# Fitting an antibody to tRNA 2-thiouridine synthesizing protein A

How does an antibody cover a surface where greasy and charged groups sit side by side? This site on tRNA 2-thiouridine synthesizing protein A, from Alphaproteobacteria, mixes hydrophobic side chains with lysines, aspartates and loop backbone. Burying hydrocarbon is generally favorable, but a polar group stripped of water needs a new partner.

Target sequence: MPHDFRLDVKGTLCPIPVIKAKKMLAKMSAGQKLLIETTDPVAQIDIPHMCNQLGFTLLETAAVDGGHKFLVQK

Starting antibody Fv: VH: QVQLQESGPGLVKPSQTLSLTCSFSGFSVSSYQFVMGWIRQPSGKGLEWLAYIIYDDDTEYNPSLKSRLTISKDTSKNQVSLKITSVTAADTAVYFCARIRSYAFAYWGQGTLVTVSS VL: DIQMTQSTSSLSASVGDRVTITCRASQRIYKYLAWYQQKPGKAVKLLIYYASTLQSGVPSRFSGSGSGTDYTLTISSLQQEDFATYFCQQSGFYSYTFGQGTKLEIK

All structures and binding outcomes here come from computation, not measurement. Antibody residues are marked HC (heavy chain) or LC (light chain) and numbered sequentially along each chain; unmarked residues belong to the target. Each round makes swaps in the template, the best design so far, and is judged against it.

## The heavy-chain H1 and H2 loops

Round 1 swaps HC Y to K at position 32 and HC I to E at position 54. Predicted binding is reduced, so the template stays. HC K32 keeps the T12 contact and trades G11 for a hydrogen bond to the K10 backbone. HC E54 forms salt bridges with K20 and K23 but gives up packing against I19 and K20. Lost hydrophobic contact may outweigh the new ion pairs, though neither swap is tested alone.

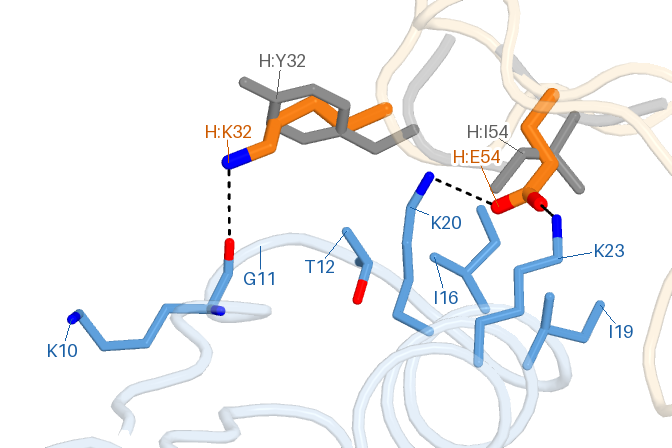
HC Y to K at position 32 and I to E at position 54 near K10, T12, I19, K20 and K23, with old side chains gray, new ones orange and target residues blue. In every panel, a dashed line is a polar contact in that particular model; some don't hold up in repeat predictions, and the text doesn't count them.

## The H3 and L3 loops

Round 2 swaps LC F to Y at position 93. The variant is predicted to bind worse and is dropped. Both rings lie against V18, H49, M50, Q53 and L54, with a backbone hydrogen bond to K22, and tyrosine adds packing on K22. These contacts do not explain the loss.

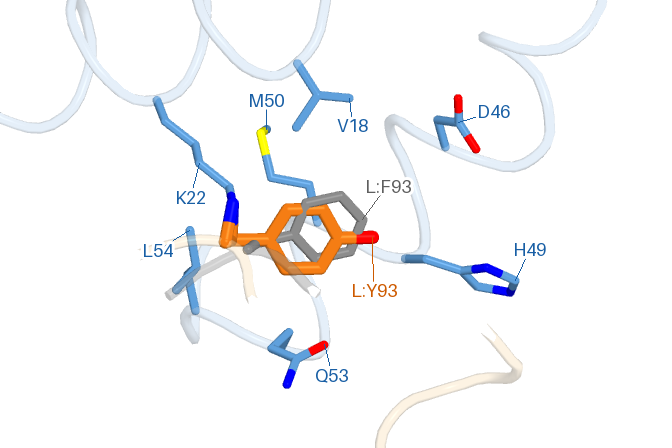
LC F to Y at position 93, among V18, K22, H49, M50, Q53 and L54.

Round 3 combines HC Y to W at position 103 with LC F to D at position 93. This design is predicted to bind more tightly and becomes the template. HC W103 preserves contact with C14 and P15 and the hydrogen bond to D46, while also reaching V18. An indole plausibly suits this spot, offering a broad nonpolar face and an NH donor. LC D93 abandons the old ring's contacts and only grazes Q53, while HC Q33 gains hydrogen bonds to the G11 and L13 backbone. Credit belongs to the pair.

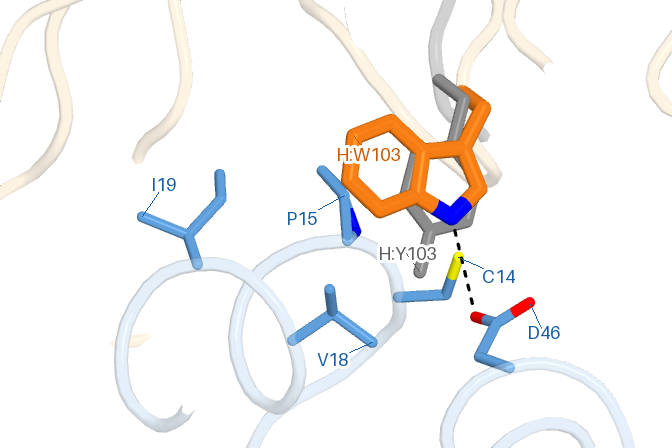
HC Y to W at position 103, with C14, P15, V18, I19 and D46.

In round 4, HC S to A at position 102 and HC A to G at position 104 leave predicted binding unchanged, and neither is kept. HC position 102 bonds to C14 backbone to backbone, which alanine can also do. HC position 104 has no lasting target contact either way.

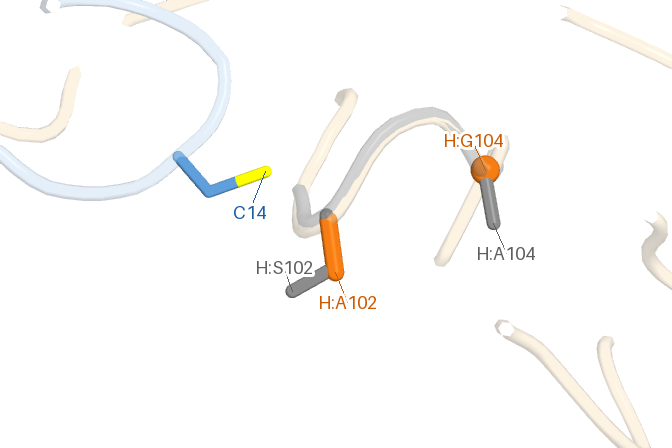
HC S to A at position 102 and A to G at position 104, with C14.

Round 5 swaps HC W to F at position 103 and LC G to F at position 92. The result is predicted to bind far worse and is discarded. Its pose is too uncertain to read contacts from. Phenylalanine lacks the donor that HC W103 offers D46, and a ring might crowd the backbone hydrogen bond from LC G92 to H49, but both explanations are conjecture.

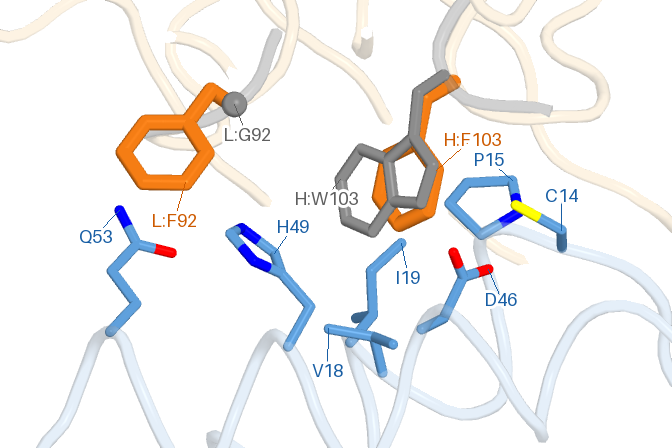
HC W to F at position 103 and LC G to F at position 92, with P15, V18, D46, H49 and Q53.

## Along the lysine-bearing helix

Round 6 pairs HC I to W at position 54 with HC R to L at position 101. Predicted binding is sharply reduced, and the template stands. HC W54 retains I19 and adds K23. HC R101 lightly touches L13, C14 and P15, whereas leucine brushes only C14. HC Q33 also loses its bond to L13, and HC V35 its contact with P15, so either swap may disturb the fit against this target loop.

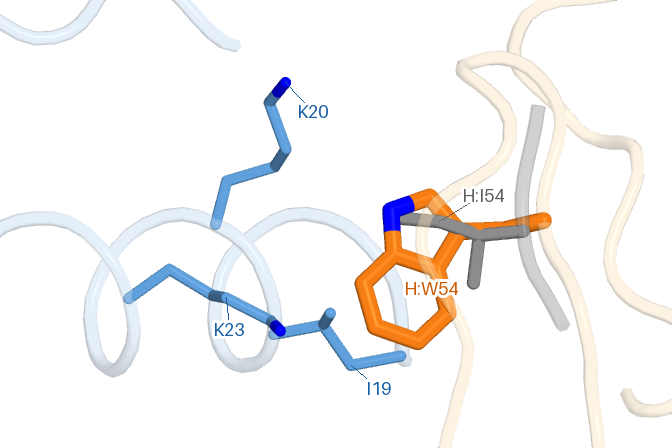
HC I to W at position 54, beside I19, K20 and K23.

Round 7, LC D to L at position 93, is predicted to bind about equally well and is not adopted. Where aspartate only skims Q53, leucine rests against M50, Q53 and L54 and makes a backbone hydrogen bond to K22. However, the bonds from LC G92 to H49 and HC Q33 to L13 disappear, perhaps cancelling the gain.

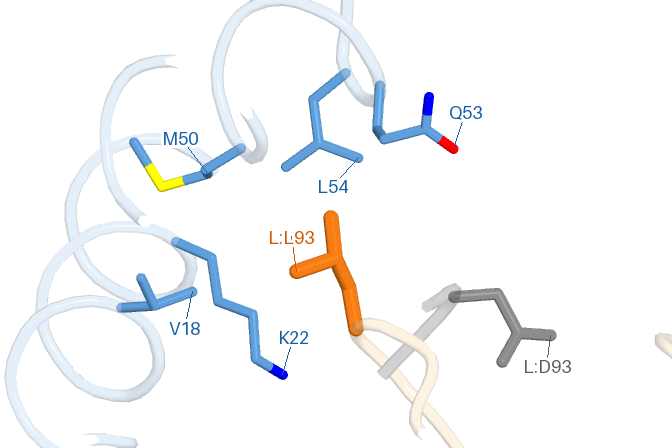
LC D to L at position 93 near K22, M50, Q53 and L54, with the old binder overlaid on the new pose.

## The target's loop backbone

Round 8 swaps HC Y to K at position 32 and HC S to E at position 102. Predicted binding is improved, and both enter the template. Lysine replaces faint contacts at T12 and I16 with packing on T12 and a hydrogen bond to the K10 backbone. HC E102 keeps the backbone bond to C14 but sits near the similarly charged D40, so its contacts show no obvious benefit. Because the same lysine appears in round 1, HC E54 now looks the likelier problem there, although the templates differ.

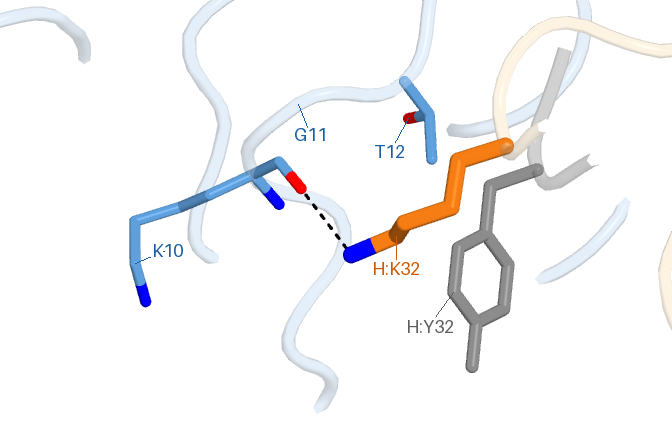
HC Y to K at position 32, beside K10, G11 and T12.

## The light chain and the helix carrying H49

Round 9 swaps LC Y to F at both positions 32 and 94. Predicted binding holds level, so the tyrosines stay. LC F32 loses the hydrogen bond to D46 but keeps H49 and adds I45. LC F94 loses the bond to the M50 backbone while retaining its broad packing. The rings seem to matter more than their hydroxyls.

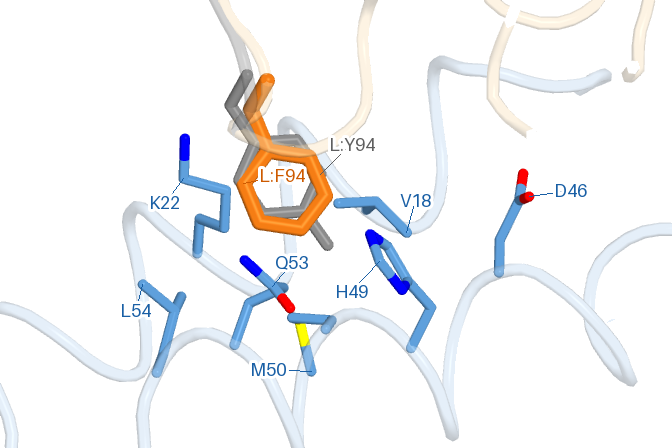
LC Y to F at position 94, among V18, K22, H49, M50, Q53 and L54.

Round 10 makes one swap in loop L2, LC T to R at position 53. It is predicted to bind better and is carried forward. Threonine has no steady contact, arginine just reaches I45, and HC E102 gains packing on V42. The benefit belongs to this swap, but such small contact changes do not clearly explain it.

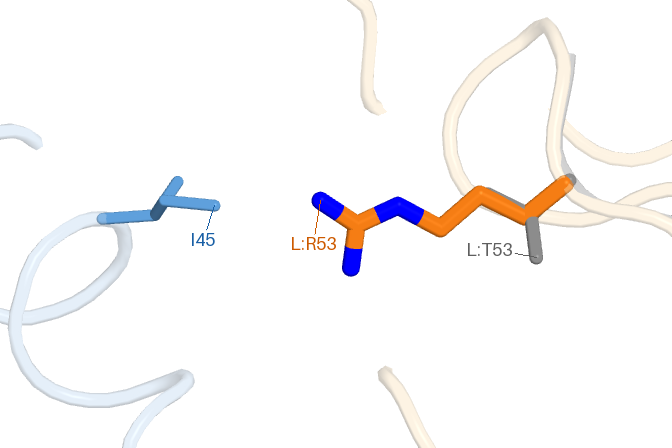
LC T to R at position 53, near I45.

With LC G to H at position 92, round 11 is predicted to bind more weakly, and glycine stays. In place of glycine's backbone bond to H49, histidine packs against and hydrogen-bonds to both H49 and Q53. Nearby LC Y94, however, loses its packing and hydrogen bond with M50. The added side chain may unseat its neighbor.

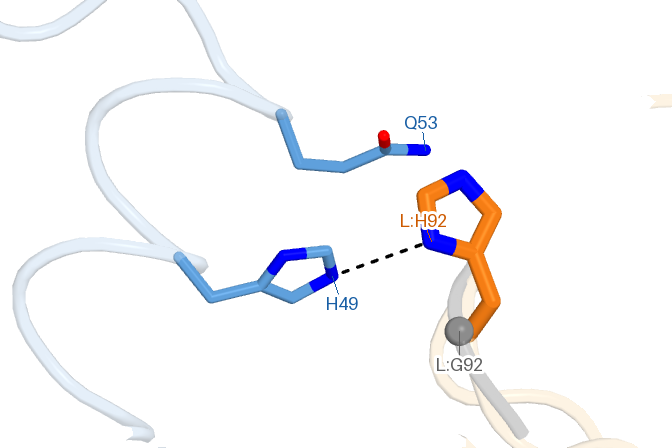
LC G to H at position 92, with H49 and Q53.

## Contacts around V42 and M50

Round 12 combines HC E to I at position 102 with LC G to Y at position 92. Predicted binding is greatly reduced, and both are dropped. HC I102 keeps the C14 bond and V42 contact, adds packing on C14 and removes the charge near D40. LC Y92 engages Q53 instead of H49, and LC Y94 again loses its M50 bond. Every variant replacing LC G92 fares worse, suggesting little room there, though only round 11 isolates that position.

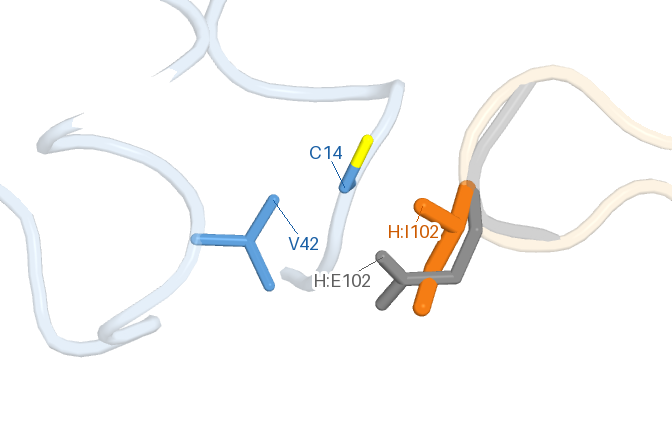
HC E to I at position 102, with C14 and V42.

Round 13 swaps HC E to S at position 102 and LC Y to L at position 94. This pair is predicted to bind worse and is set aside. Serine holds the C14 bond but loses V42. Leucine still meets V18, K22 and L54, but not M50 or Q53. Either loss could matter, and new contacts from LC Y50 to V42 and D46 apparently do not compensate.

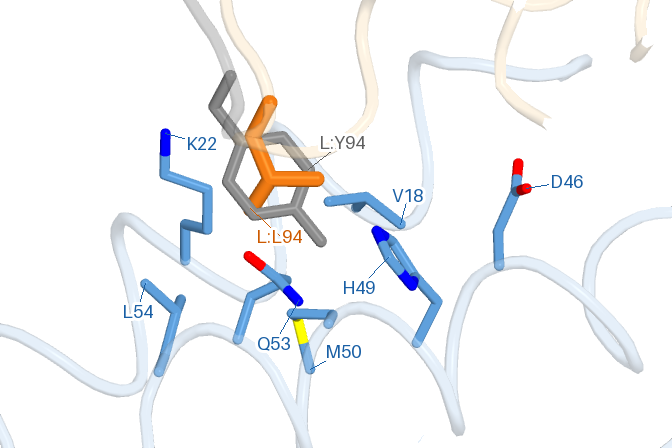
LC Y to L at position 94, with V18, K22, M50, Q53 and L54.

## Contacts around T12, V18 and I19

Round 14, HC K to N at position 32, leaves predicted binding essentially unchanged, and lysine is retained. Asparagine keeps the T12 contact without bonding to K10. That bond appears dispensable, although new contacts from HC R101 and LC Y50 may offset its loss.

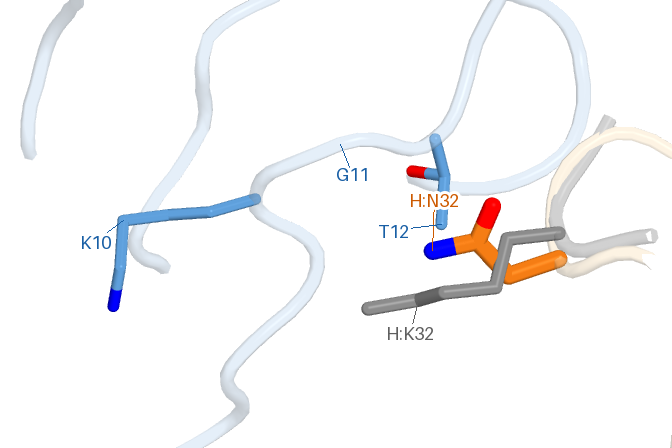
HC K to N at position 32, near K10, G11 and T12.

Round 15 swaps HC Y to S at position 52 and LC Y to W at position 94. The design is predicted to bind much like the template, which stays. Serine gives up the I19 contact. Tryptophan keeps packing on V18, K22 and M50 and adds H49, but loses Q53, L54 and the M50 hydrogen bond. Another aromatic seems acceptable here, unless the two swaps mask each other.

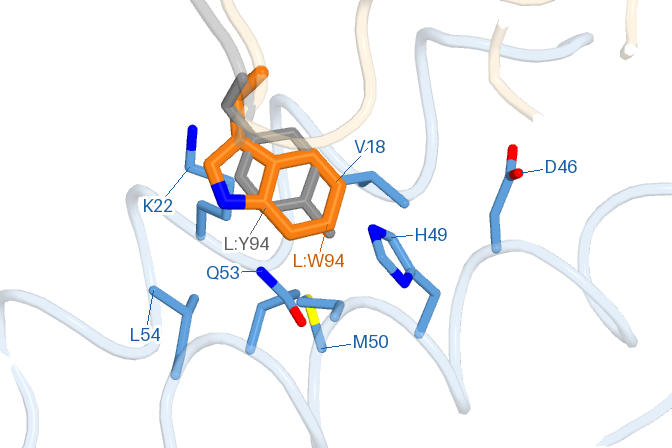
LC Y to W at position 94, among V18, K22, H49 and M50.

## The assembled interface

The best design is the template from round 10, predicted to bind far better than the start, with a confidently modelled interface. It carries HC K32, HC E102, HC W103, LC R53 and LC D93.

Final sequence: VH: QVQLQESGPGLVKPSQTLSLTCSFSGFSVSSKQFVMGWIRQPSGKGLEWLAYIIYDDDTEYNPSLKSRLTISKDTSKNQVSLKITSVTAADTAVYFCARIREWAFAYWGQGTLVTVSS VL: DIQMTQSTSSLSASVGDRVTITCRASQRIYKYLAWYQQKPGKAVKLLIYYASRLQSGVPSRFSGSGSGTDYTLTISSLQQEDFATYFCQQSGDYSYTFGQGTKLEIK

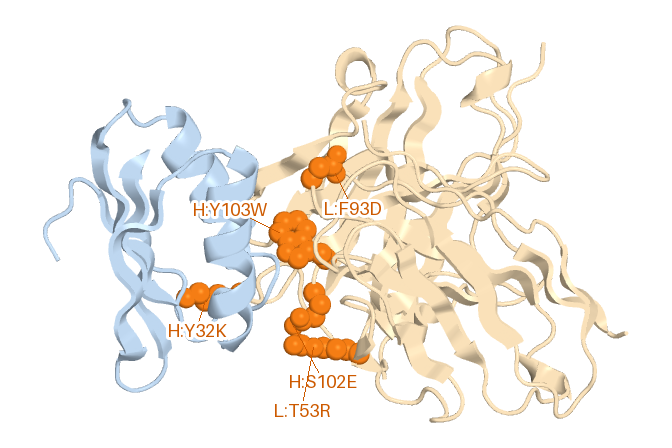
The whole final complex, with the target pale blue, the binder pale orange and side chains that differ from the start as orange spheres.

The predictions favor an interface built around two aromatics: tryptophan at HC position 103, covering C14, P15, V18 and I19 while bonding to D46, and a ring at LC position 94 against V18, K22 and M50. They also favor glycine at LC position 92, arginine at LC position 53 and, judging from paired swaps, isoleucine at HC position 54. HC Q33 and HC E102 hold the target's loop backbone, while HC D56, HC D58 and HC E60 pair with K20 or K23.

HC position 32 accepts lysine or asparagine, and LC position 93 aspartate or leucine. The predictions argue against bulk at LC position 92 and tyrosine at LC position 93. Less certainly, they discourage glutamate or tryptophan at HC position 54, phenylalanine at HC position 103 and leucine at LC position 94. On this surface, added contacts tend to bring no predicted gain when they cost neighboring residues their own.